# Remodeling a Helical Minibinder on a Sel1 Repeat Protein

The target is a Sel1 repeat family protein from a Methylocystaceae bacterium.

Target sequence: MTDSAEAPSLEDFLLSLTGERPSRFSPPLSALWFDAKNDWQAAHLCVDEGSDFASMRTHAYLHRKEGDLTNAAYWYRCAGLRPYQGALADEWLEIVKSLCN

Starting binder: GYSLKELEEMYDKVVREFVREFFKNNPEFRYEEVYDENGNPYSPPRLVYSPQPQNPELIEKLRKEIKELSKLIREAKAAQQ

Folding the sequences together gives this model.
Amino acid sequence: MTDSAEAPSLEDFLLSLTGERPSRFSPPLSALWFDAKNDWQAAHLCVDEGSDFASMRTHAYLHRKEGDLTNAAYWYRCAGLRPYQGALADEWLEIVKSLCN
Amino acid sequence: GYSLKELEEMYDKVVREFVREFFKNNPEFRYEEVYDENGNPYSPPRLVYSPQPQNPELIEKLRKEIKELSKLIREAKAAQQ
């Protein structure tokens, strides 16, 4: 049995955005927190070496956000996904929802 | 009162509004795929969406609505046990 029951509720995660520091979130969820705080570099660092599905999905999103669509396509492919076609905020929310309880 | 399904639909709408307002200050870029003489990609990013100021009073209002709807949803789920 893992002790990975640290995922926040969506409510708790969204409310944390008004705080100064992230709670103890998984690396991809931490990346999304920093991204929402407009700190792309900190966000990218959280997932830079991640090889799990959620980290690679988030990595692809971050490159799409910066406009590096070639790198984004690479990371979408690594995650087994087609590139997201909607607004960046919608993709962000979809990933966040997938990582929250 | 509202049903659980109605509360969840209201919650999803408010969350989406909150996130969209929160992200208004974020620019959006796009690379154009252009290649140099050596075949290497060269694509300076192009701004495709200008950042807009956030409305802090709207963010606070939506934050409170998220808290209230979340509470009502928890209460509705508890009543269905």
């Amino acid at each position: 049995m893992t002790d990975s029951a640290e995922a926040p509720s969506l409510e708790d995660f969204l409310l944390s955005l008004t705080g100064e520091r992230p709670s103890r979130f998984s690396p991809p969820l931490s990346a999304l927190w920093f991204d929402a705080k407009n700190d792309w570099q900190a966000a990218h660092l959280c997932v830079d070496e991640g090889s799990d599905f959620a980290s690679m999905r988030t990595h692809a999103y971050l490159h799409r956000k910066e406009g590096d669509l070639t790198n984004a396509a690479y990371w979408y492919r690594c995650a087994g996904l087609r590139p997201y076609q909607g607004a960046l905020a919608d993709e962000w929310l979809e990933i966040v929802k997938s990582l929250c309880n | 009162g509202y049903s659980l399904k109605e509360l969840e639909e209201m919650y999803d709408k408010v969350v989406r509004e909150f996130v969209r307002e929160f992200f208004k200050n974020n620019p959006e870029f796009r690379y154009e795929e252009v290649y140099d003489e050596n075949g290497n990609p060269y694509s300076p990013p192009r701004l495709v969406y200008s950042p807009q100021p956030q409305n802090p009073e709207l963010i606070e209002k939506l934050r409170k609505e998220i808290k209230e709807l979340s509470k009502l949803i928890r209460e509705a789920k508890a009543a269905q046990q």

All structures here are computed models, and whether a change strengthens, weakens or preserves binding was likewise judged by computation, not measured.

## 1. p.Val15Trp with p.Arg74His

Val15, on the binder's first helix, lies against target Leu14 and Leu93. Arg74, on the second helix, forms a salt bridge with target Glu11. The first mutant replaces both.

The modeled complex suggests that p.Val15Trp with p.Arg74His, versus the starting design, greatly loosens binding to the target. The starting design remains the running best. The model settles on no trustworthy placement, so there are no new contacts to read. Tryptophan is probably too bulky for a site that held valine, and histidine is a weaker positive charge than arginine, but the two effects cannot be separated.

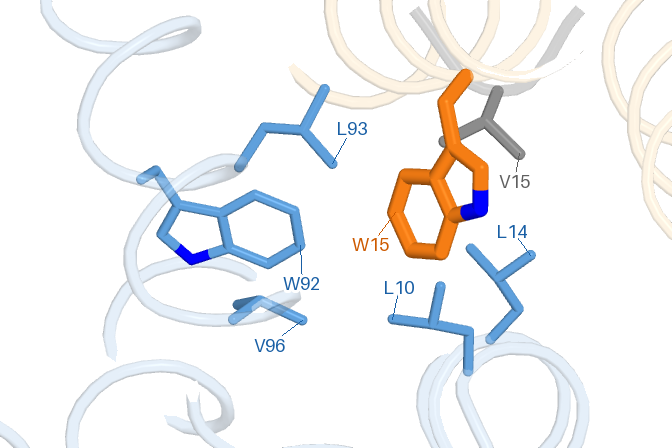
Close-up of p.Val15Trp, with the old side chain in gray, the new one in orange and target residues Leu14, Trp92 and Leu93 in blue. The close-ups each come from a single predicted structure, whose polar contacts are dashed; the text follows the consensus of the predictions, so the two can differ.

## 2. p.Tyr11Phe with p.Arg63Lys

Tyr11, near the start of the first helix, only grazes target Leu10 and Glu11. Arg63, on the second helix, rests against target Leu15 and Thr18. This mutant makes two conservative substitutions: one removes a hydroxyl, the other keeps the positive charge.

Model output for p.Tyr11Phe with p.Arg63Lys: improved binding to the target. Both substitutions are carried forward in the new running best. Phe11 now sits firmly against Leu10, while Lys63 keeps both of its neighbors and adds a hydrogen bond to Thr18. A less polar ring plausibly suits a leucine better, though the pair shares the credit.

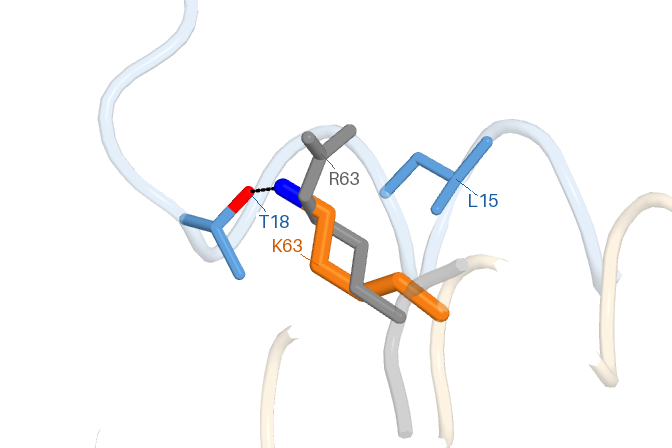
Close-up of p.Arg63Lys beside target residues Leu15 and Thr18.

## 3. p.Phe23Asn with p.Glu32Asp

Phe23, toward the end of the first helix, fits among target Ala36, Ala89 and Trp92. Glu32, in a loop, has no lasting contact with the target. The mutant puts a small polar side chain at 23 and shortens the acid at 32.

For this binder, p.Phe23Asn with p.Glu32Asp is predicted to hinder binding severely. The running best stands. Asn23 retains only a glancing touch on Ala89, and Asp32 is as detached as Glu32 was. The contacts therefore point to position 23, where a short polar group probably cannot replace the ring's nonpolar surface.

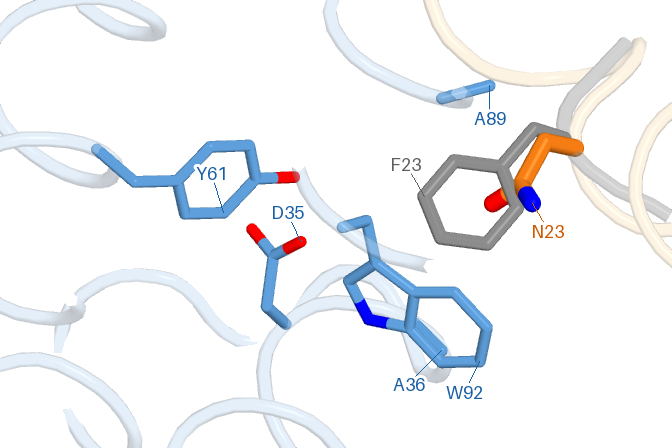
Close-up of p.Phe23Asn beside target residues Ala36, Ala89 and Trp92.

## 4. p.Phe11Trp with p.Ile66Phe

Phe11 lies against target Leu10. Ile66, on the second helix, lies against target Glu11. Here both side chains become larger aromatic ones.

If the binder undergoes p.Phe11Trp with p.Ile66Phe, its complex with the target is expected to form less readily. The running best is kept. Locally little looks amiss: Trp11 still meets Leu10, and Phe66 extends its reach from Glu11 to Leu14 and Leu15. Elsewhere, however, Val19 loses Leu93, Lys63 loses its packing against Thr18, and Ser70 loses its hydrogen bond to Glu11. The added bulk may disturb these neighbors, but the mutant does not show which substitution is responsible.

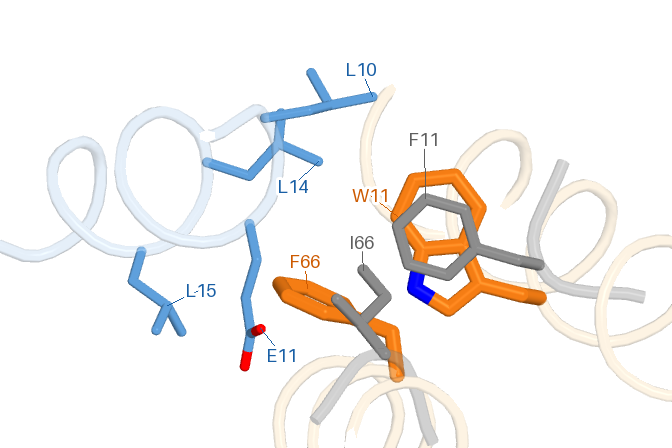
Close-up of p.Phe11Trp and p.Ile66Phe beside target residues Leu10, Glu11, Leu14 and Leu15.

## 5. p.Phe11Tyr with p.Asn26Asp

Phe11 again starts against target Leu10. Asn26, in the loop after the first helix, hydrogen-bonds to target Asn38 and Lys65. This mutant restores the hydroxyl at 11 and places a negative charge at 26.

p.Phe11Tyr with p.Asn26Asp / the target: predicted unfavorable. Neither substitution is kept. Tyr11 gives up Leu10 for a hydrogen bond to the backbone of Glu11. Asp26 forms a salt bridge with Lys65 but loses Asn38 and comes close to target Asp35. Repulsion between the two acids may offset the new salt bridge, although the change at 11 could also contribute.

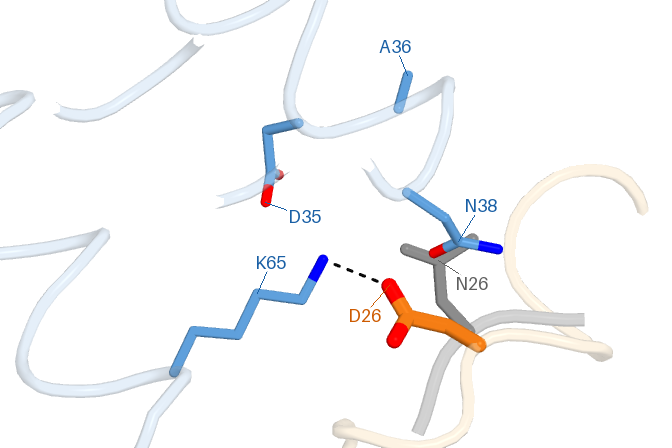
Close-up of p.Asn26Asp beside target residues Asp35, Asn38 and Lys65.

## 6. p.Phe22Met with p.Pro44Val

Phe22, on the first helix, rests against target Leu17 and Ala36. Pro44, in a loop, has no steady contact with the target. The mutant exchanges the ring for a flexible nonpolar chain and the proline for valine.

With p.Phe22Met and p.Pro44Val, the binder is predicted to hold the target about as firmly. With no gain, the running best stays unchanged. Met22 keeps Leu17 but lets go of Ala36, and Val44 remains out of contact. Val19 loses Leu93, while Arg16 gains a salt bridge with target Asp90. Methionine is probably long and greasy enough to cover much of the same surface.

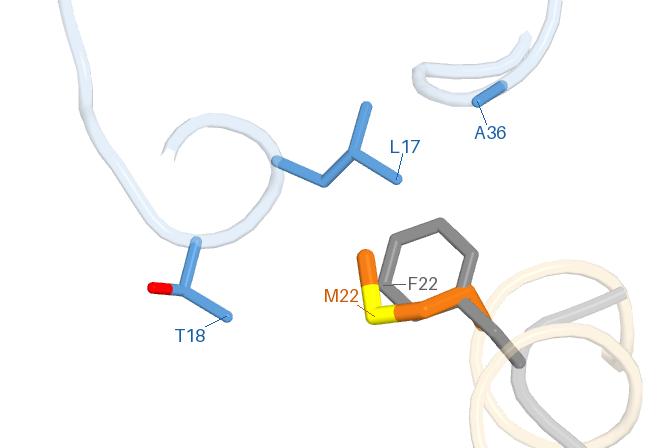
Close-up of p.Phe22Met beside target residues Leu17 and Ala36.

## 7. p.Phe18Met with p.Asn25Gln

Phe18, midway along the first helix, lies against target Leu14 and Thr18. Asn25, at the loop, just reaches target Asn38. Both replacements keep the general character of the original side chain.

The modeled complex suggests that p.Phe18Met with p.Asn25Gln, versus the running best, greatly loosens binding to the target. The running best is retained. Met18 only skims Leu14 and loses Thr18, whereas Gln25 behaves much like Asn25. New contacts from Arg16 to Asp90 and Leu93 do not compensate. The loss probably lies at 18, where a nonpolar chain without the ring seems insufficient.

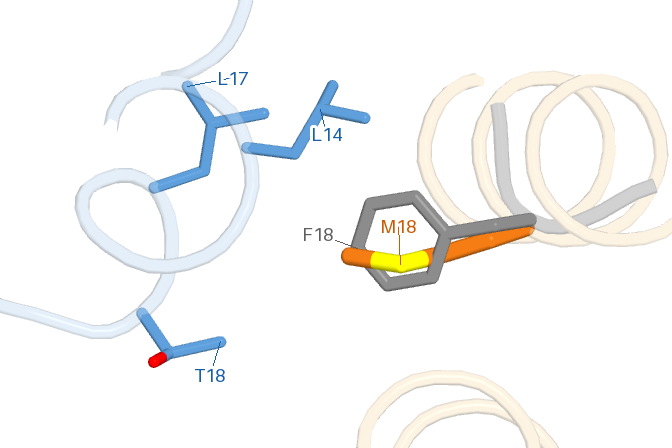
Close-up of p.Phe18Met beside target residues Leu14 and Thr18.

## 8. p.Phe29Tyr with p.Tyr31Leu

These neighbors lie on the first strand. Phe29 lightly touches target Lys65, Gly67 and Leu88, and Tyr31 rests against target Leu69. One substitution adds a hydroxyl, and the other removes an aromatic ring.

Model output for p.Phe29Tyr with p.Tyr31Leu: essentially unaltered binding to the target. The running best does not change. Tyr29 makes light contacts from Arg64 to Gly67, and Leu31 just reaches Gly67. Asn26 gains packing against Asn38, while Phe18 loses Thr18. This edge of the interface appears tolerant, perhaps because its contacts were modest to begin with.

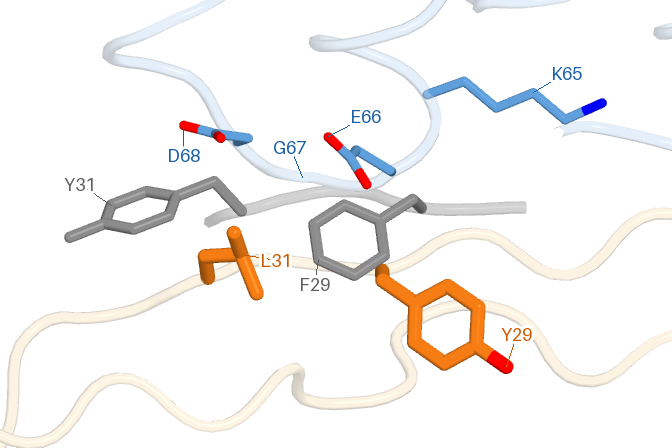
Close-up of p.Phe29Tyr and p.Tyr31Leu near target residues Lys65, Glu66 and Gly67, with the old binder laid onto the new pose.

## 9. p.Ile59Ser with p.Lys67Phe

Both positions are on the second helix. Ile59 brushes target Thr18, and Lys67 lies along target Leu15. The mutant makes the first polar and the second aromatic.

For this binder, p.Ile59Ser with p.Lys67Phe is predicted to hinder binding strongly. Both substitutions are dropped. Ser59 has no steady contact, and Phe67 meets Leu15 only lightly. Farther away, Asp12 loses its salt bridge with target Lys97, and Phe18 loses both Leu14 and Thr18. Losing nonpolar surface at 59 and charge at 67 may both matter; the contacts do not apportion the damage.

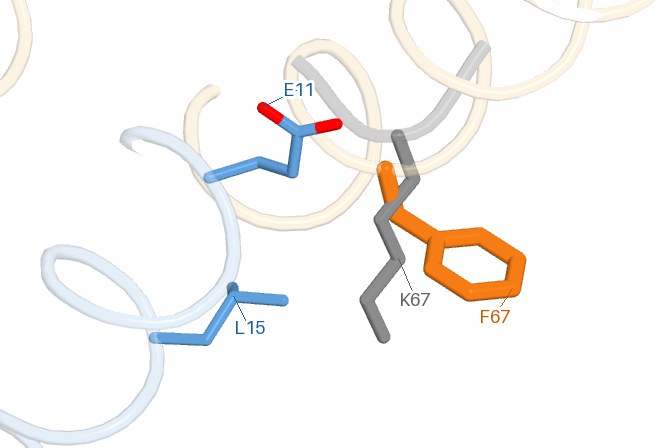
Close-up of p.Lys67Phe beside target residues Glu11 and Leu15.

## 10. p.Phe18Gln with p.Glu28Gly

Phe18 lies against target Leu14 and Thr18, and Glu28, on the first strand, lightly touches target Leu88. The mutant makes position 18 polar and strips position 28 of its side chain.

If the binder undergoes p.Phe18Gln with p.Glu28Gly, its complex with the target is expected to form far less readily. The running best remains in place. Gln18 finds no lasting partner, Gly28 only grazes Asn38, and the whole pose shifts. Hydrogen bonds from Asn26 to Lys65 and from Lys63 to Thr18 disappear. A polar chain is probably a poor match for Leu14, though glycine's flexibility could add to the loss.

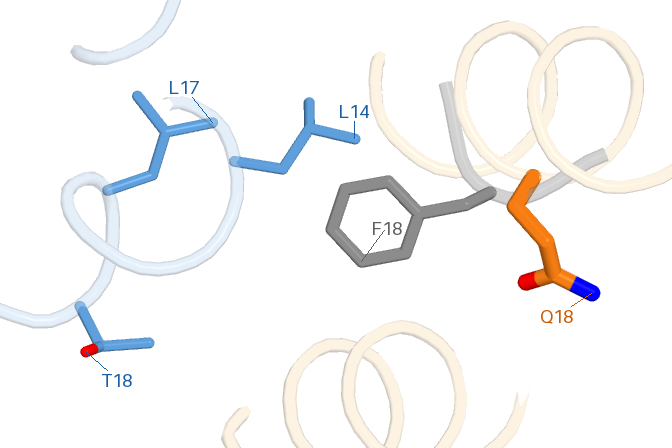
Close-up of p.Phe18Gln near target residues Leu14 and Thr18.

## 11. p.Phe18His with p.Pro45Leu

Position 18 is changed again, this time to a polar ring. Phe18 starts against target Leu14 and Thr18, while Pro45, on the fourth strand, has no steady contact.

p.Phe18His with p.Pro45Leu / the target: predicted strongly unfavorable. The running best carries on. His18 makes no lasting contact, even though Leu45 gains target Arg64 and Leu69. A ring alone therefore seems not enough at 18; histidine's polarity probably suits this nonpolar site poorly.

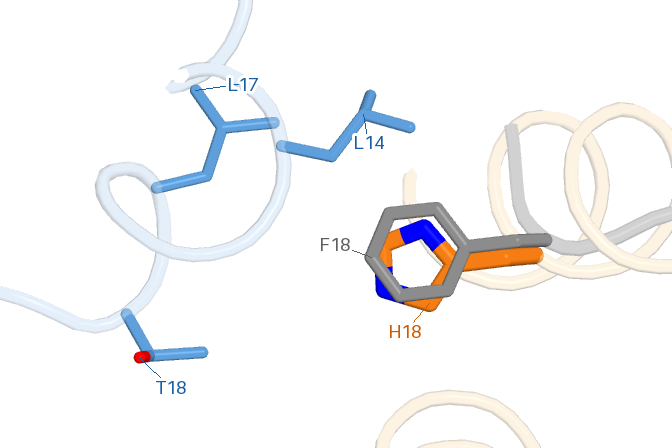
Close-up of p.Phe18His near target residues Leu14 and Thr18.

## 12. p.Asn25His with p.Ile59Glu

Asn25 just reaches target Asn38, and Ile59 brushes target Thr18. The mutant places a ring in the loop and an acid on the second helix.

With p.Asn25His and p.Ile59Glu, the binder is predicted to hold the target less firmly. Neither substitution is adopted. Both new side chains lack steady contacts. Asn26 gains a hydrogen bond to the backbone of Ala36, but Phe18 and Lys63 lose contacts with Thr18. A charge at 59 may be unwelcome where a nonpolar side chain sat, yet position 25 cannot be excluded.

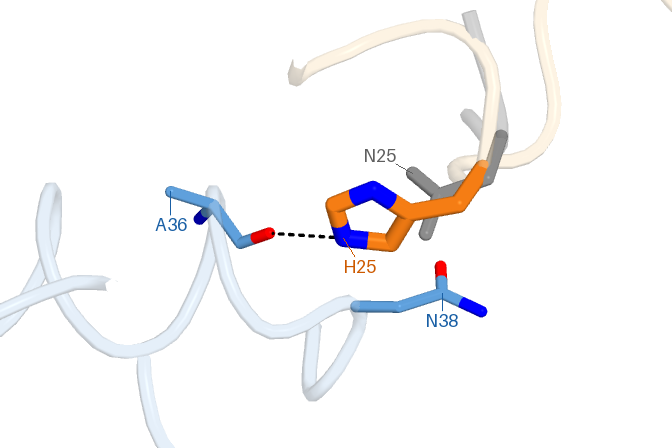
Close-up of p.Asn25His near target residues Ala36 and Asn38.

## 13. p.Phe23His with p.Glu32Lys

Phe23 sits among target Ala36, Ala89 and Trp92, and Glu32 remains clear of the target. This mutant keeps a ring at 23 and reverses the charge at 32.

The modeled complex suggests that p.Phe23His with p.Glu32Lys, versus the running best, does not appreciably change binding to the target. The running best is left as it was. His23 keeps all three neighbors, and Lys32 stays out of contact. Unlike asparagine, histidine offers a flat aromatic ring, which probably preserves the fit.

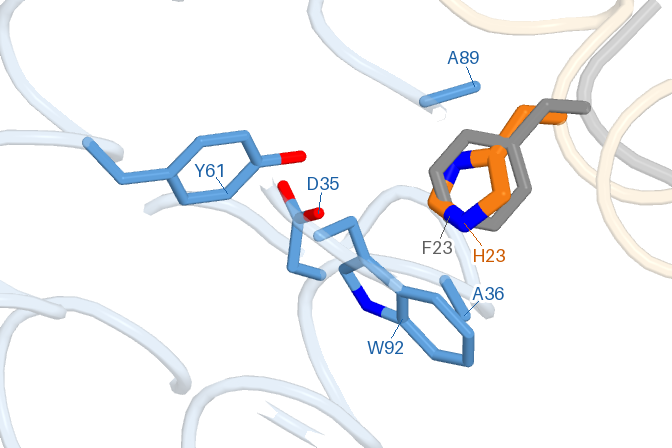
Close-up of p.Phe23His beside target residues Ala36, Ala89 and Trp92.

## 14. p.Phe18Asn with p.Asn25Asp

Phe18 lies against target Leu14 and Thr18, with Asn25 near target Asn38. The mutant shortens and polarizes the first and charges the second.

Model output for p.Phe18Asn with p.Asn25Asp: impaired binding to the target. The running best persists. Neither new side chain has a steady contact, and the pose shifts. Val19 loses Leu93, while Phe22 and Phe23 both lose Ala36. Asparagine probably cannot fill the nonpolar role of Phe18, although Asp25 may share the blame.

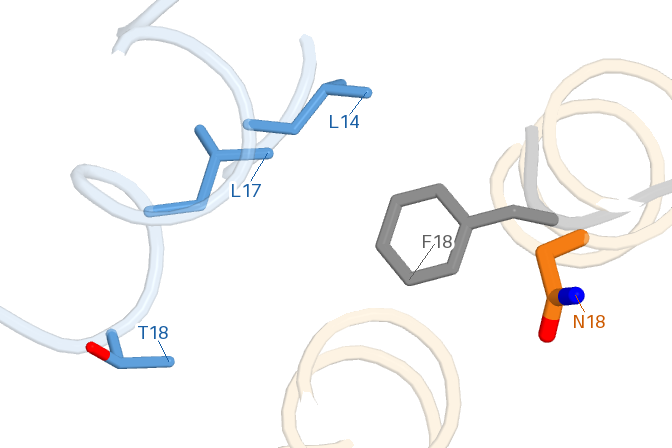
Close-up of p.Phe18Asn near target residues Leu14 and Thr18.

## 15. p.Ile66Lys with p.Ser70Tyr

On the second helix, Ile66 lies against target Glu11, and Ser70 both touches and hydrogen-bonds to the same residue. The mutant introduces a positive charge and a large ring.

For this binder, p.Ile66Lys with p.Ser70Tyr is predicted to hinder binding. The running best holds its place. Lys66 gains a salt bridge with Glu11 and meets Leu14, but Arg74 loses its own salt bridge with Glu11, and Tyr70 lacks serine's hydrogen bond. One salt bridge seems to have been traded for another, with no net benefit.

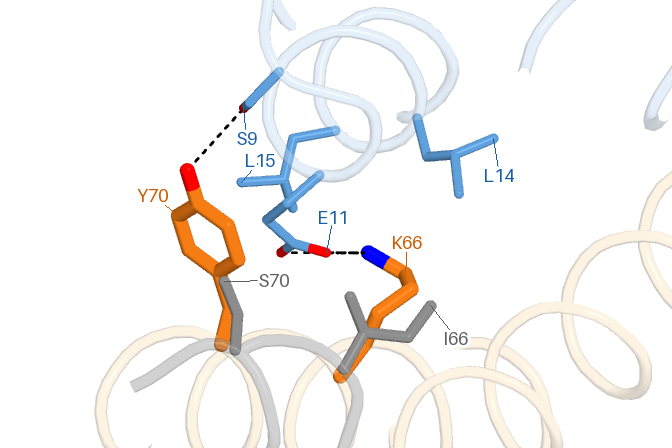
Close-up of p.Ile66Lys and p.Ser70Tyr beside target residues Glu11 and Leu14.

## 16. p.Asn26His with p.Glu28Ala

Asn26 hydrogen-bonds to target Asn38 and Lys65, and Glu28 lightly touches target Leu88. The mutant enlarges the first side chain and trims the second.

If the binder undergoes p.Asn26His with p.Glu28Ala, its complex with the target is expected to form about as readily. The substitutions are not carried forward. His26 hydrogen-bonds to Lys65 and to the backbone of Ala36 and lies against Asn38, while Ala28 makes no steady contact. Histidine can evidently serve as a polar partner here in the model, which may balance the small losses elsewhere.

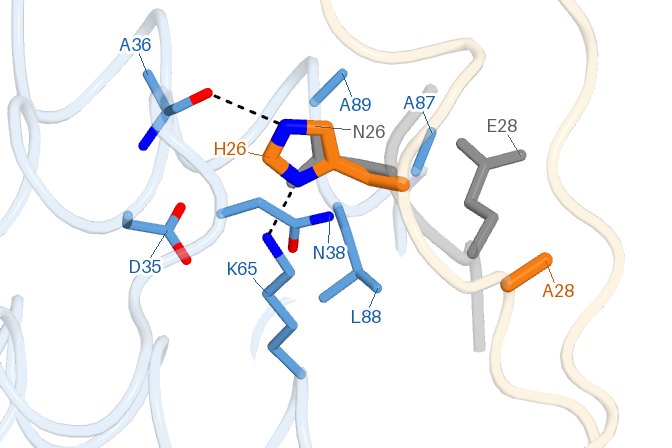
Close-up of p.Asn26His and p.Glu28Ala near target residues Ala36, Asn38, Lys65 and Leu88.

## 17. p.Phe11Leu with p.Phe22Tyr

Phe11 lies against target Leu10, and Phe22 against target Leu17 and Ala36. One substitution removes a ring; the other adds a hydroxyl to one.

p.Phe11Leu with p.Phe22Tyr / the target: virtually no predicted effect. The running best is unchanged. Leu11 loses its steady contact, whereas Tyr22 keeps both neighbors and adds a hydrogen bond to the backbone of Leu17. That gain may offset the loss at 11, but the pair does not prove it.

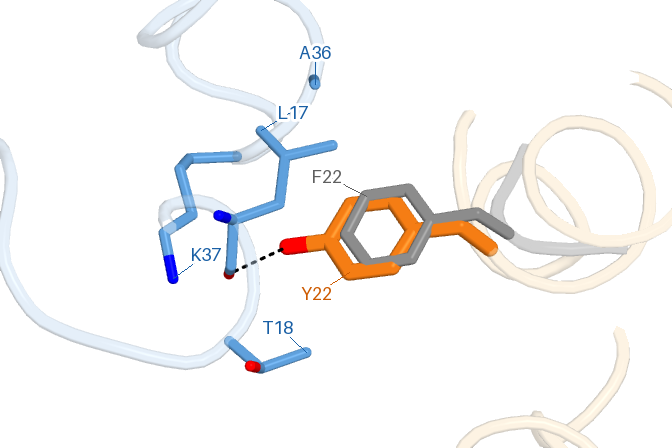
Close-up of p.Phe22Tyr beside target residues Leu17 and Ala36.

## 18. p.Pro45Lys with p.Ile66Phe

Pro45, on the fourth strand, has no steady contact, and Ile66 lies against target Glu11. The mutant adds a positive charge at 45 and brings back the aromatic ring at 66, this time with Phe11 intact.

With p.Pro45Lys and p.Ile66Phe, the binder is predicted to hold the target more firmly. Both substitutions enter the new running best. Lys45 forms a salt bridge with target Glu66, and Phe66 spans Glu11, Leu14 and Leu15. Lys63 also gains a salt bridge with target Glu20. Opposite charges and added nonpolar contact probably both help, but their shares are unknown.

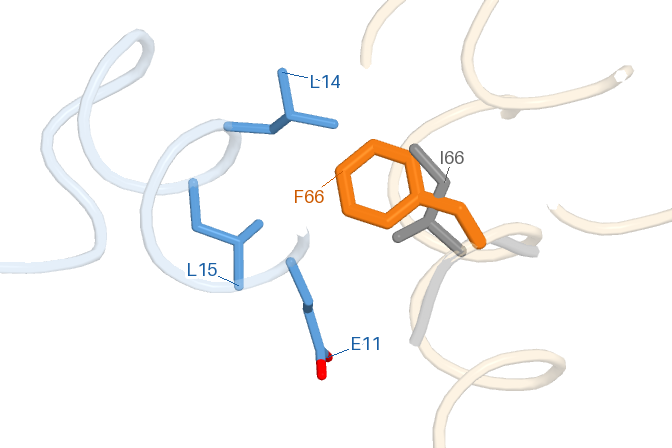
Close-up of p.Ile66Phe beside target residues Glu11, Leu14 and Leu15.

## 19. p.Phe22Val with p.Glu28Tyr

Phe22 rests against target Leu17 and Ala36, and Glu28 against target Leu88. The mutant shortens the first side chain and gives the second a ring.

The modeled complex suggests that p.Phe22Val with p.Glu28Tyr, versus the running best, loosens binding to the target. The running best is kept. Val22 only skims Ala36, and Tyr28 touches Leu88 lightly. Val19 loses Leu93, Phe23 loses Ala89, and Asn26 loses its packing against Lys65. Valine is probably too short to cover Leu17, though Tyr28 may contribute.

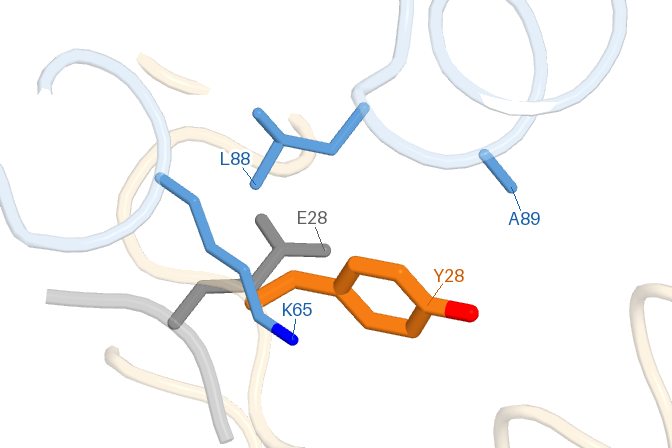
Close-up of p.Glu28Tyr beside target residues Lys65 and Leu88.

The overall best is the mutant from trial 18, which combines p.Tyr11Phe, p.Arg63Lys, p.Pro45Lys and p.Ile66Phe.

Final binder: GYSLKELEEMFDKVVREFVREFFKNNPEFRYEEVYDENGNPYSPKRLVYSPQPQNPELIEKLKKEFKELSKLIREAKAAQQ

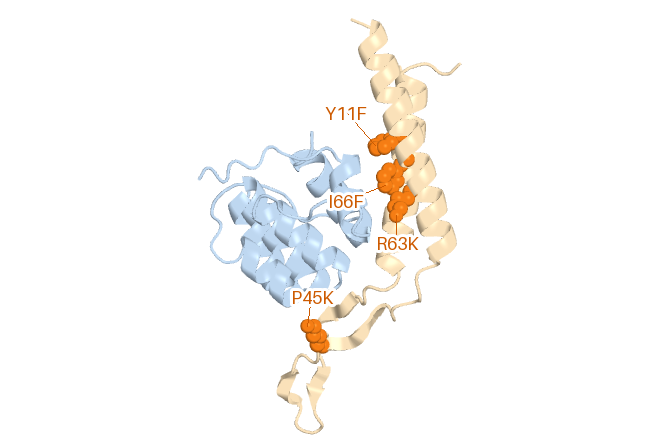
The whole final complex, with the target in pale blue, the binder in pale orange and the side chains that differ from the start as orange spheres.

## What this target wants from a binder

The predictions favor a nonpolar face on the binder's first helix, set against target Leu14, Leu17, Ala36, Trp92 and Leu93. Position 18 is the most demanding: every mutant replacing its phenylalanine fares worse, whether with methionine, glutamine, histidine or asparagine, though always alongside a second substitution. Position 23 favors an aromatic ring; histidine is tolerated, asparagine apparently not. Position 22 accepts phenylalanine, tyrosine or methionine, while valine looks too short. Valine at 15 is best left alone, since the tryptophan mutant fails badly, with the change at 74 as a possible accomplice.

Around this core, the predictions favor matched charges: Lys45 with target Glu66, Lys63 with Glu20, Arg74 with Glu11 and Asp12 with Lys97. At 26, a neutral polar side chain that can hydrogen-bond looks safer than an acid near target Asp35. On the second helix, phenylalanine at 66 appears in both a weaker and a stronger mutant, so its value may depend on its companions. Keeping isoleucine at 59 and lysine at 67 is the cautious choice.

What to avoid, then, is polarity at 18, loss of the ring at 23, and negative charge beside the target's acids. Positions 32 and 44, which lie clear of the target, offer little to gain in the substitutions tried.